# Substitutions in a helical minibinder against MutT

The target was the 8-oxo-dGTP pyrophosphatase MutT (NUDIX family) from Alphaproteobacteria.

Target sequence: MSSKDKKQDRAGGTDETRQQYAALCYRRPGKKTKDLEILLITSRDTGRWVTPKGWPMNNKAPHEVAEQEAYEEAGIKGKISENPLGNFSYLKRLDDGTSVPCKVDLFPLLVRKTKTKFPEAEERVRRWTSLEEAVDMVHEHELKSLLMNFADQMK

Starting binder sequence: MSSEERLIREDAENLKESVERLRELLESGEGDPERIRRLARKIAWEYRFMLERVRRHARREAAQ

This is the structural model for those sequences.
């Protein structure tokens, strides 16, 4: 057992937004803008529709984290952009019942393979959606906006 | 074939795969109870989501 009283506790009451990196997994089966499809997964705790995402990792660039999470959480392999599309924020509930604000940088990932066996295959529903469905399904308004902006870029 | 019907087919294929996985775990004897429970919950959600898409599709066809 150890107490974790870290030097990070600072006077002044500043709560820093935590960072995550996510993959916007997409495909275009028919090459038309209306054919744009987004892969979403369920969150473990609430079953809400989310993009694959995770915390920073030592010795990995942000887009590499997003790419790894896409494989681990959704069984996705493909080509990820090094530059984010943008970011969105949400309030993440922690195991101890408290909540922290999180900023999520979102990286487009062109899907090339989907694997049936992957680390979280038995825990996550994974579902292809039309762009319209994806906008309706995700919770965060900023994420809805990013999806719509992405569709405009793909025109 | 419409894009919505194609997505319903993918939903159905995903559900089939999950049910097959559950069957395999039970036959092998290697699935612990928690693993079986999680997979069963996943299957229930997959069915619900597919059914919602099917119902929306049926409503659209009836409105024409």
């Amino acid at each position: 057992m150890s107490s974790k009283d870290k030097k990070q506790d600072r006077a002044g009451g500043t709560d820093e937004t935590r960072q995550q990196y996510a993959a916007l997994c997409y495909r275009r089966p028919g090459k038309k803008t209306k054919d744009l499809e987004i892969l979403l997964i369920t969150s473990r705790d609430t079953g809400r529709w989310v993009t694959p995402k995770g915390w920073p990792m030592n010795n990995k660039a942000p887009h590499e984290v997003a790419e790894q999470e896409a494989y681990e959480e959704a069984g996705i392999k493909g080509k990820i952009s090094e530059n984010p599309l943008g970011n969105f924020s949400y309030l993440k509930r922690l195991d101890d019942g408290t909540s922290v604000p999180c900023k999520v940088d979102l990286f487009p990932l062109l899907v090339r393979k989907t694997k049936t066996k992957f680390p979280e295959a038995e825990e996550r529903v994974r579902r292809w959606t039309s762009l319209e469905e994806a906008v309706d399904m995700v919770h965060e308004h900023e994420l809805k906006s990013l999806l719509m902006n992405f569709a405009d870029q793909m025109k | 074939m419409s894009s919505e019907e194609r997505l319903i087919r993918e939903d159905a294929e995903n559900l089939k795969e999950s049910v097959e996985r559950l069957r395999e775990l039970l036959e092998s004897g290697e699935g612990d109870p928690e693993r079986i429970r999680r997979l069963a919950r996943k299957i229930a959600w997959e069915y619900r989501f597919m059914l919602e898409r099917v119902r929306r599709h049926a409503r659209r066809e009836a409105a024409q």

All structures and outcomes here were computed, and none has been measured in the laboratory.

## The second helix against the target's loop and strand

The first design carried E46D and was predicted to bind worse than the starting sequence, which remained the baseline. E46, on the binder's second helix, had rested against target V125, whereas D46 hardly reached it. Aspartate keeps the charge but is a methylene shorter, so reach may have mattered. Binder R38 also lost its salt bridge to target E123.

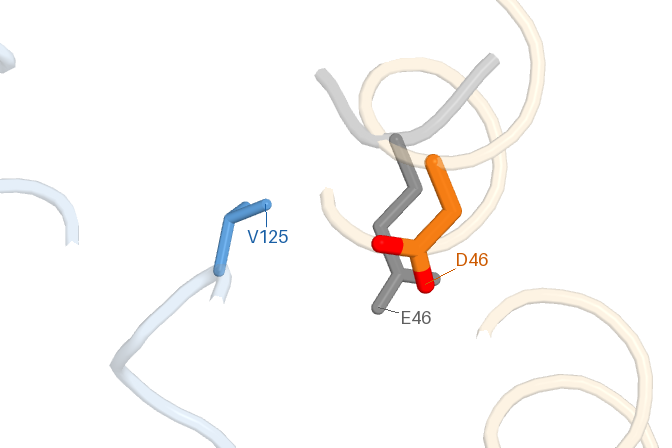
E46D beside target V125, with the old side chain in gray, the new one in orange and target residues in blue. Here and below, any dashes link polar atoms that lie close in one sampled model; the text goes by what most predictions agree on, which may be fewer bonds.

With R38F, computed binding went down. The second-helix arginine had paired with target E123, while the phenylalanine lay against target E122, E123 and R124. Binder R41 and K42 also lost hydrogen bonds to the target backbone. An aromatic ring was probably a poor partner for such a charged stretch, even though it touched more of it.

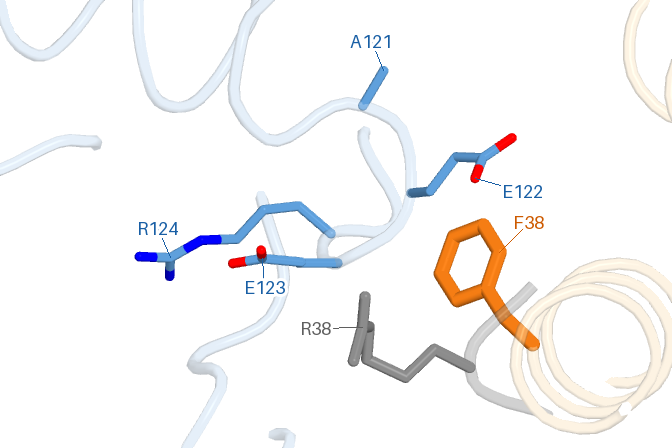
R38F with target A121, E122, E123 and R124.

## The ends of the binder and the surface around target W128

S3Q improved the modelled interface and became part of the baseline. At the start of the first helix, serine had made no lasting contact. The longer glutamine hydrogen-bonded to target E37 and lay against both it and target S130, so the gain plausibly came from bringing a polar group within reach of the surface. Binder R60 also gained a salt bridge to target E132.

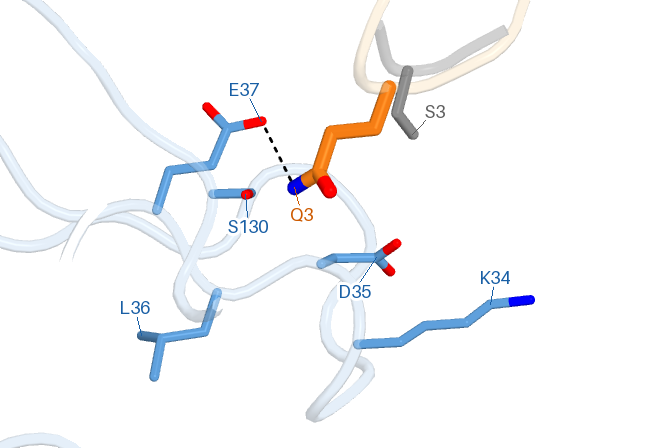
S3Q with target K34, D35, L36, E37 and S130.

The design L7N/E17R/E46I was less likely to bind, by the model, and was dropped. Binder L7 had covered target W128, T129 and S130; asparagine instead touched target R127 and hydrogen-bonded to the backbone of target W128. Binder position 17 still only grazed target T116, and I46 kept the contact with target V125. Losing leucine's nonpolar surface is a reasonable suspect, but the substitutions came together and the whole binder shifted, so none can be singled out.

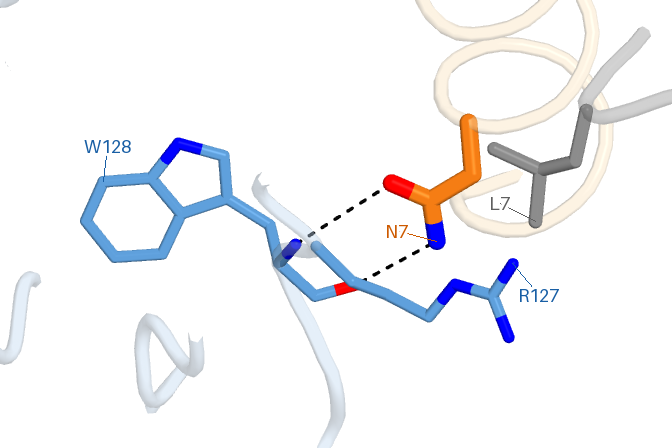
L7N near target R127 and W128, with the old binder laid onto the new pose.

R56K was predicted to be harmless but brought no gain, and the baseline kept arginine. Late in the second helix, R56 had formed a salt bridge with target E133, while lysine found no stable partner. That bridge seemed dispensable, perhaps because binder R53 also paired with the same glutamate.

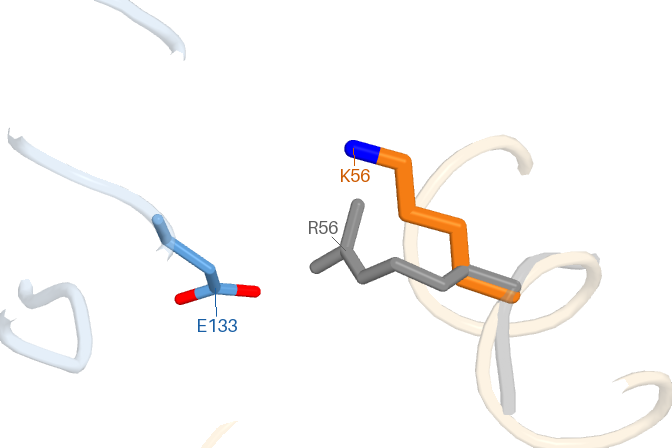
R56K beside target E133.

Computed binding went up with E10A, which was carried forward. This first-helix position gave up a salt bridge to target R27, and the alanine settled against target W128. Nearby, binder Q3 gained a hydrogen bond to the backbone of target L36, and binder L7 reached target E37. A small nonpolar side chain may have let this end of the helix sit more snugly, which can be worth more than a surface charge pair.

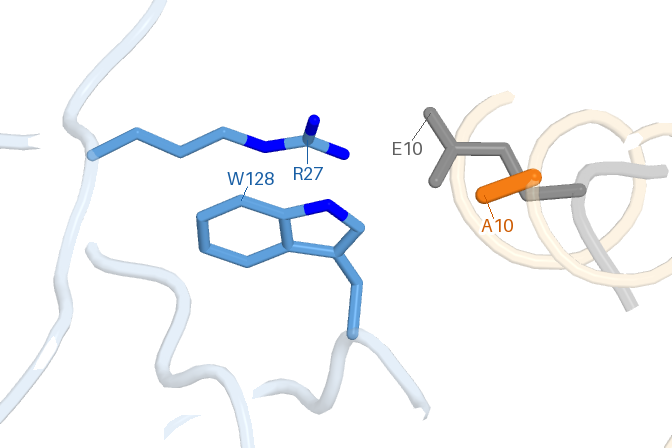
E10A with target R27 and W128.

Q3W/F49E/R53Q was predicted to bind far worse and was discarded. The model could not place this binder reliably, so there were no new contacts to interpret. In the baseline, binder Q3 had hydrogen-bonded to target K34, L36 and E37, binder F49 had lain against target W49, V125 and R127, and binder R53 had linked target W128 and E133. Polar and nonpolar contacts on both helices were thus altered at once, leaving each substitution's share unknown.

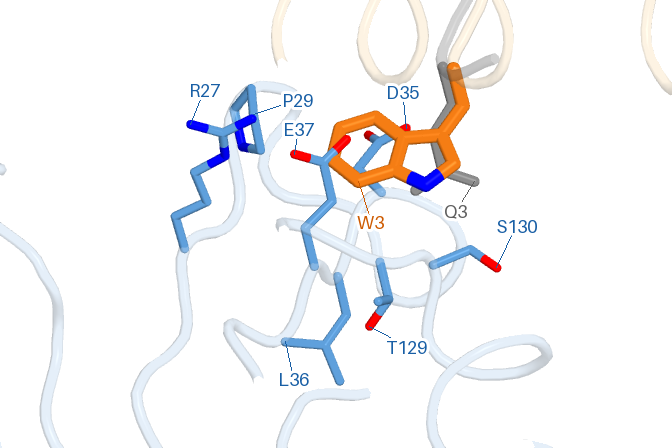
Q3W laid onto the earlier design's pose, near target R27, P29, D35, L36, E37, T129 and S130.

## Both helices along the strand around target R127

R53K made the modelled interface deteriorate sharply. Like the arginine, this second-helix lysine hydrogen-bonded to the backbone of target W128 and sat near the positive target R127, but it made no salt bridge to target E133. Target R127 also lost its salt bridge with binder D11 and its backbone hydrogen bond with binder F49. Lysine apparently kept the repulsion without the compensation offered by arginine's longer, branched side chain.

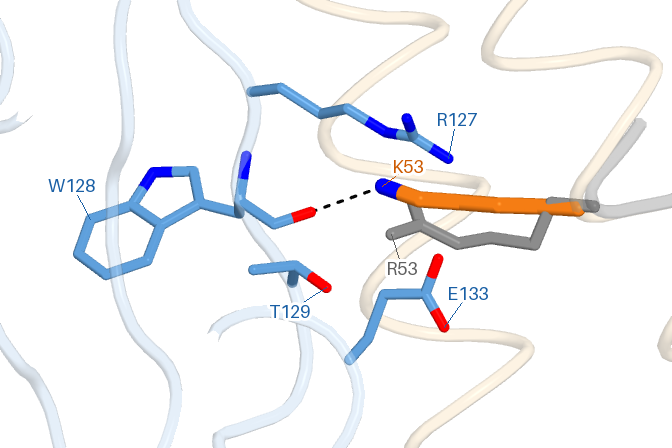
R53K with target R127, W128, T129 and E133.

After E46K, computed binding fell steeply, and the baseline kept glutamate. Both side chains rested against target V125, so that contact does not explain the result. Further along the helix, binder L39 and K42 lost their contacts with target E122, although K42 gained hydrogen bonds to the target backbone. Reversing the charge may have been unfavorable beside an arginine-rich stretch of the target.

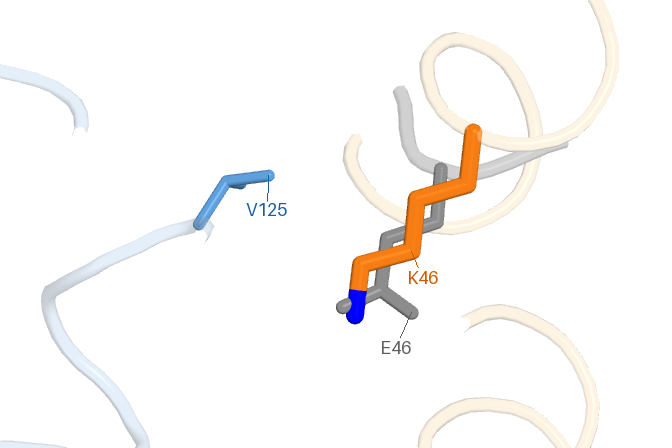
E46K beside target V125.

N14E/F49L/L51M was predicted to bind better, and all three substitutions joined the baseline. On the first helix, N14 had hydrogen-bonded to the backbone of target R126, whereas E14 lay along that arginine and formed a salt bridge with it. On the second, L49 kept the contacts with target W49 and R127, including the backbone hydrogen bond, but no longer touched target V125. Binder position 51 had no consistent contact before or after. The new charge pair is an appealing explanation, but it was not tested alone.

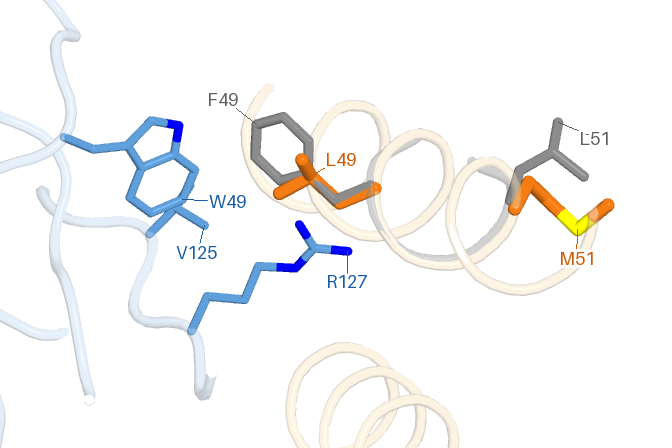
F49L and L51M, with target W49, V125 and R127.

R21L left computed binding about level and was not adopted. This first-helix arginine had formed a salt bridge with target E122 while lying close to the positive target K117. Leucine touched target T116 instead. Removing an attraction and a repulsion together may have roughly balanced out.

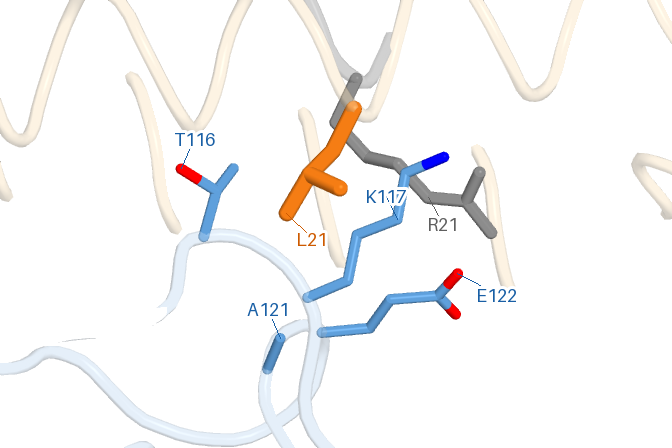
R21L with target T116, K117, A121 and E122.

D11P was predicted to be very harmful. The aspartate had paired with target R127, while proline made no lasting contact, and the backbone hydrogen bond between binder L49 and target R127 disappeared too. Proline also lacks the amide hydrogen that a helix uses for its own hydrogen bonding. The damage could therefore reflect the lost salt bridge, strain in the first helix, or both.

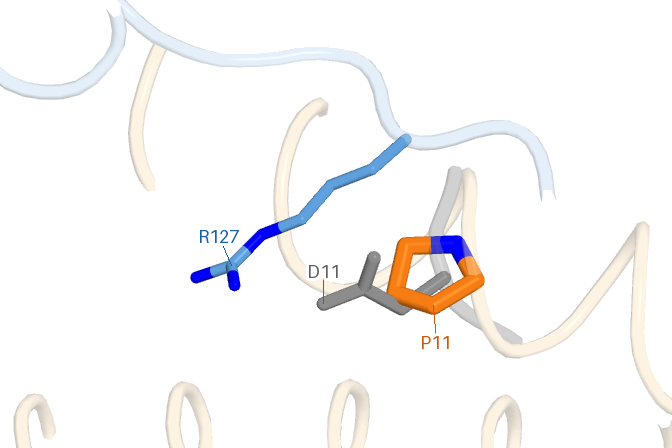
D11P beside target R127.

The R53N design was less likely to bind, by the model. The short asparagine only brushed target R127 and E133, losing both the salt bridge to the latter and the hydrogen bond to the backbone of target W128. Relief from the repulsion with target R127 did not seem to make up for them.

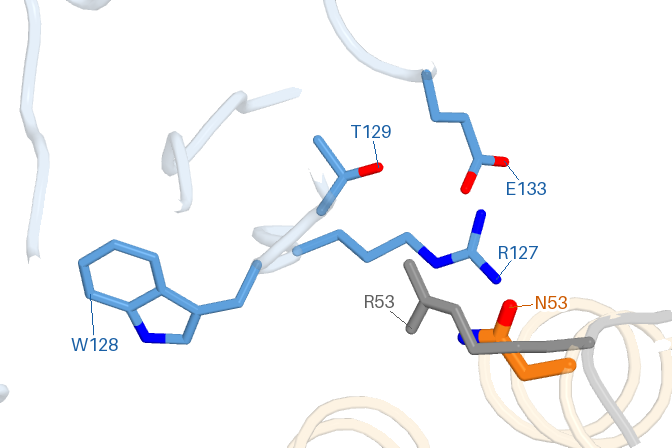
R53N with target R127, W128, T129 and E133.

R53E also lowered computed binding. Glutamate turned the repulsion with target R127 into a salt bridge, which looks attractive in isolation. However, it gave up arginine's links to target W128 and E133, and binder Q3 lost its hydrogen bond to the backbone of target L36. With binder D11 already pairing with target R127 in the baseline, another acid may have had little to add.

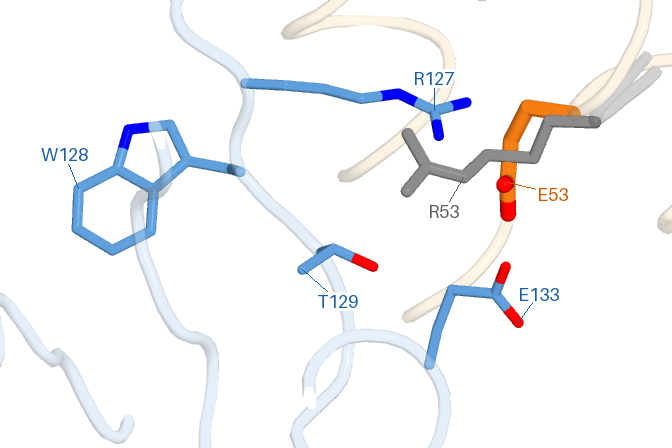
R53E with target R127, W128, T129 and E133.

With R53T, the modelled interface deteriorated, and arginine again stayed. Threonine hydrogen-bonded to target R127 but engaged neither target W128 nor E133. Every single substitution at binder position 53 had lost the salt bridge to target E133, suggesting that arginine's value lay in reaching that glutamate and the strand backbone together.

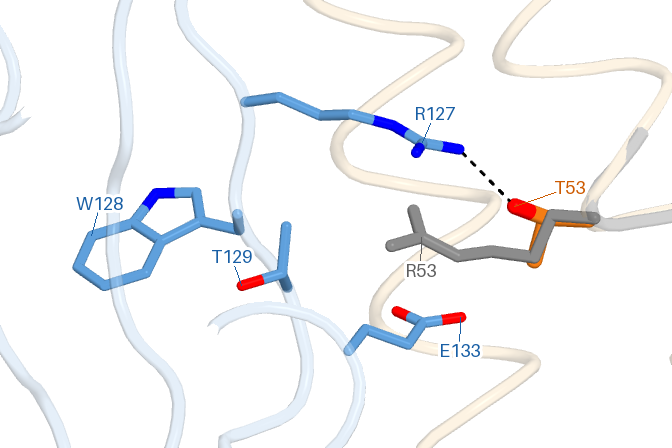
R53T with target R127, W128, T129 and E133.

## The patch at target E122 and the opposite end of the interface

R38K was predicted to be neutral and was not kept. In this baseline, binder R38 only skimmed target E122, and lysine had no persistent contact. There was probably little to lose, and unlike the earlier phenylalanine, lysine preserved a positive charge near the acidic patch.

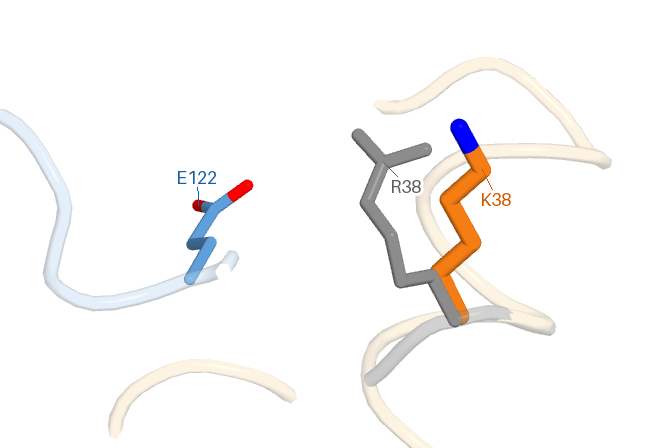
R38K beside target E122.

Computed binding was essentially unchanged by K42I, so the baseline kept lysine. That second-helix residue had leaned on target E122 and V125, and isoleucine kept both contacts while adding target E123. Here lysine seemed to contribute mainly through its hydrocarbon portion, which a nonpolar side chain could replace.

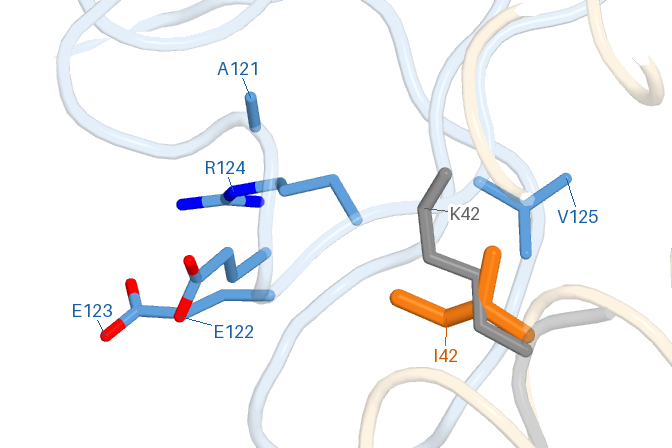
K42I with target A121, E122, E123, R124 and V125.

L39R/L49F/R56E, all on the second helix, was predicted to bind worse and was set aside. Binder R39 added a salt bridge to target E122, which leucine had simply touched, but binder R21 and K42 no longer nestled against that glutamate. Binder F49 regained target V125, while E56 lost the salt bridge to target E133. Crowding around target E122 or an acid near target E133 could have been responsible, but this design did not separate the effects.

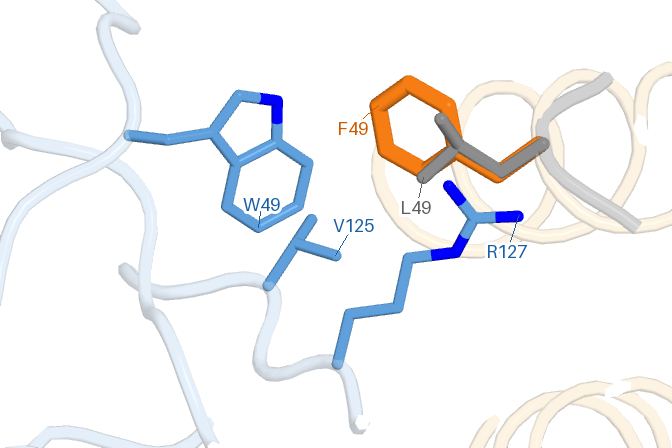
L49F with target W49, V125 and R127.

Q3L/L39R/R56Y was far less likely to bind, by the model. Binder L3 still touched target E37, but its side chain could not replace glutamine's hydrogen bonds to the backbone of target K34 and L36. Binder R39 again paired with target E122 as R21 and K42 lost close contact with it, and Y56 found no regular partner. The salt bridge between binder D11 and target R127 vanished as well. Several of these losses may have contributed.

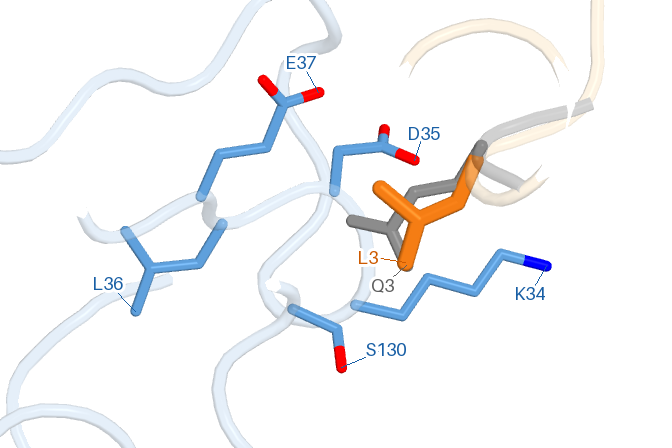
Q3L with target K34, D35, L36, E37 and S130.

## The interface as a whole

The best design overall carried S3Q/E10A/N14E/F49L/L51M. It was predicted to bind far better than the starting sequence, and its interface was modelled with confidence.

Final binder sequence: MSQEERLIRADAEELKESVERLRELLESGEGDPERIRRLARKIAWEYRLMMERVRRHARREAAQ

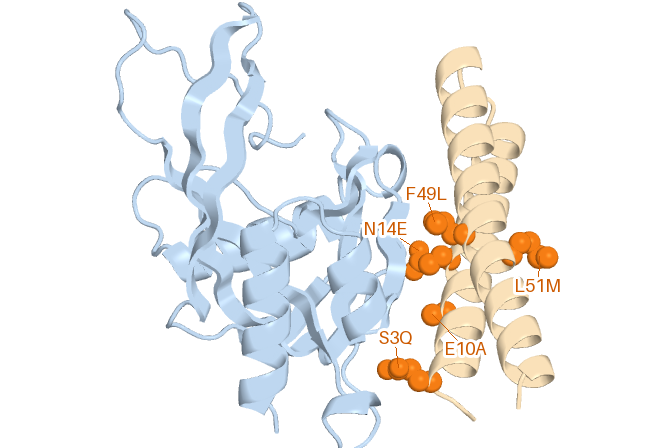
The whole final complex, with the target in pale blue, the binder in pale orange and the side chains that differ from the start as orange spheres.

On the binder's first helix, the predictions favored glutamine at position 3 to hydrogen-bond with the backbone of target K34 and L36, and nonpolar L7 and small A10 against target W128. They favored acids facing the strand's arginines, with binder D11 at target R127 and binder E14 at target R126, though E14 was only tested alongside other substitutions.

On the second helix, they favored a hydrophobic residue at position 49 against target W49 and R127, and specifically arginine at 53 to span target W128 and E133. Glutamate was preferred at binder position 46, although its contacts did not show why. Binder positions 21, 38, 42 and 56 each tolerated a substitution, while the designs with arginine in place of L39 fared poorly.

The predictions argued against proline at binder position 11, aspartate or lysine at 46, phenylalanine at 38 and every replacement tried for R53. For this target, they favored side chains whose length and shape suited the surface around target R126, R127 and W128, since neither conserving a charge nor adding a salt bridge was reliably enough.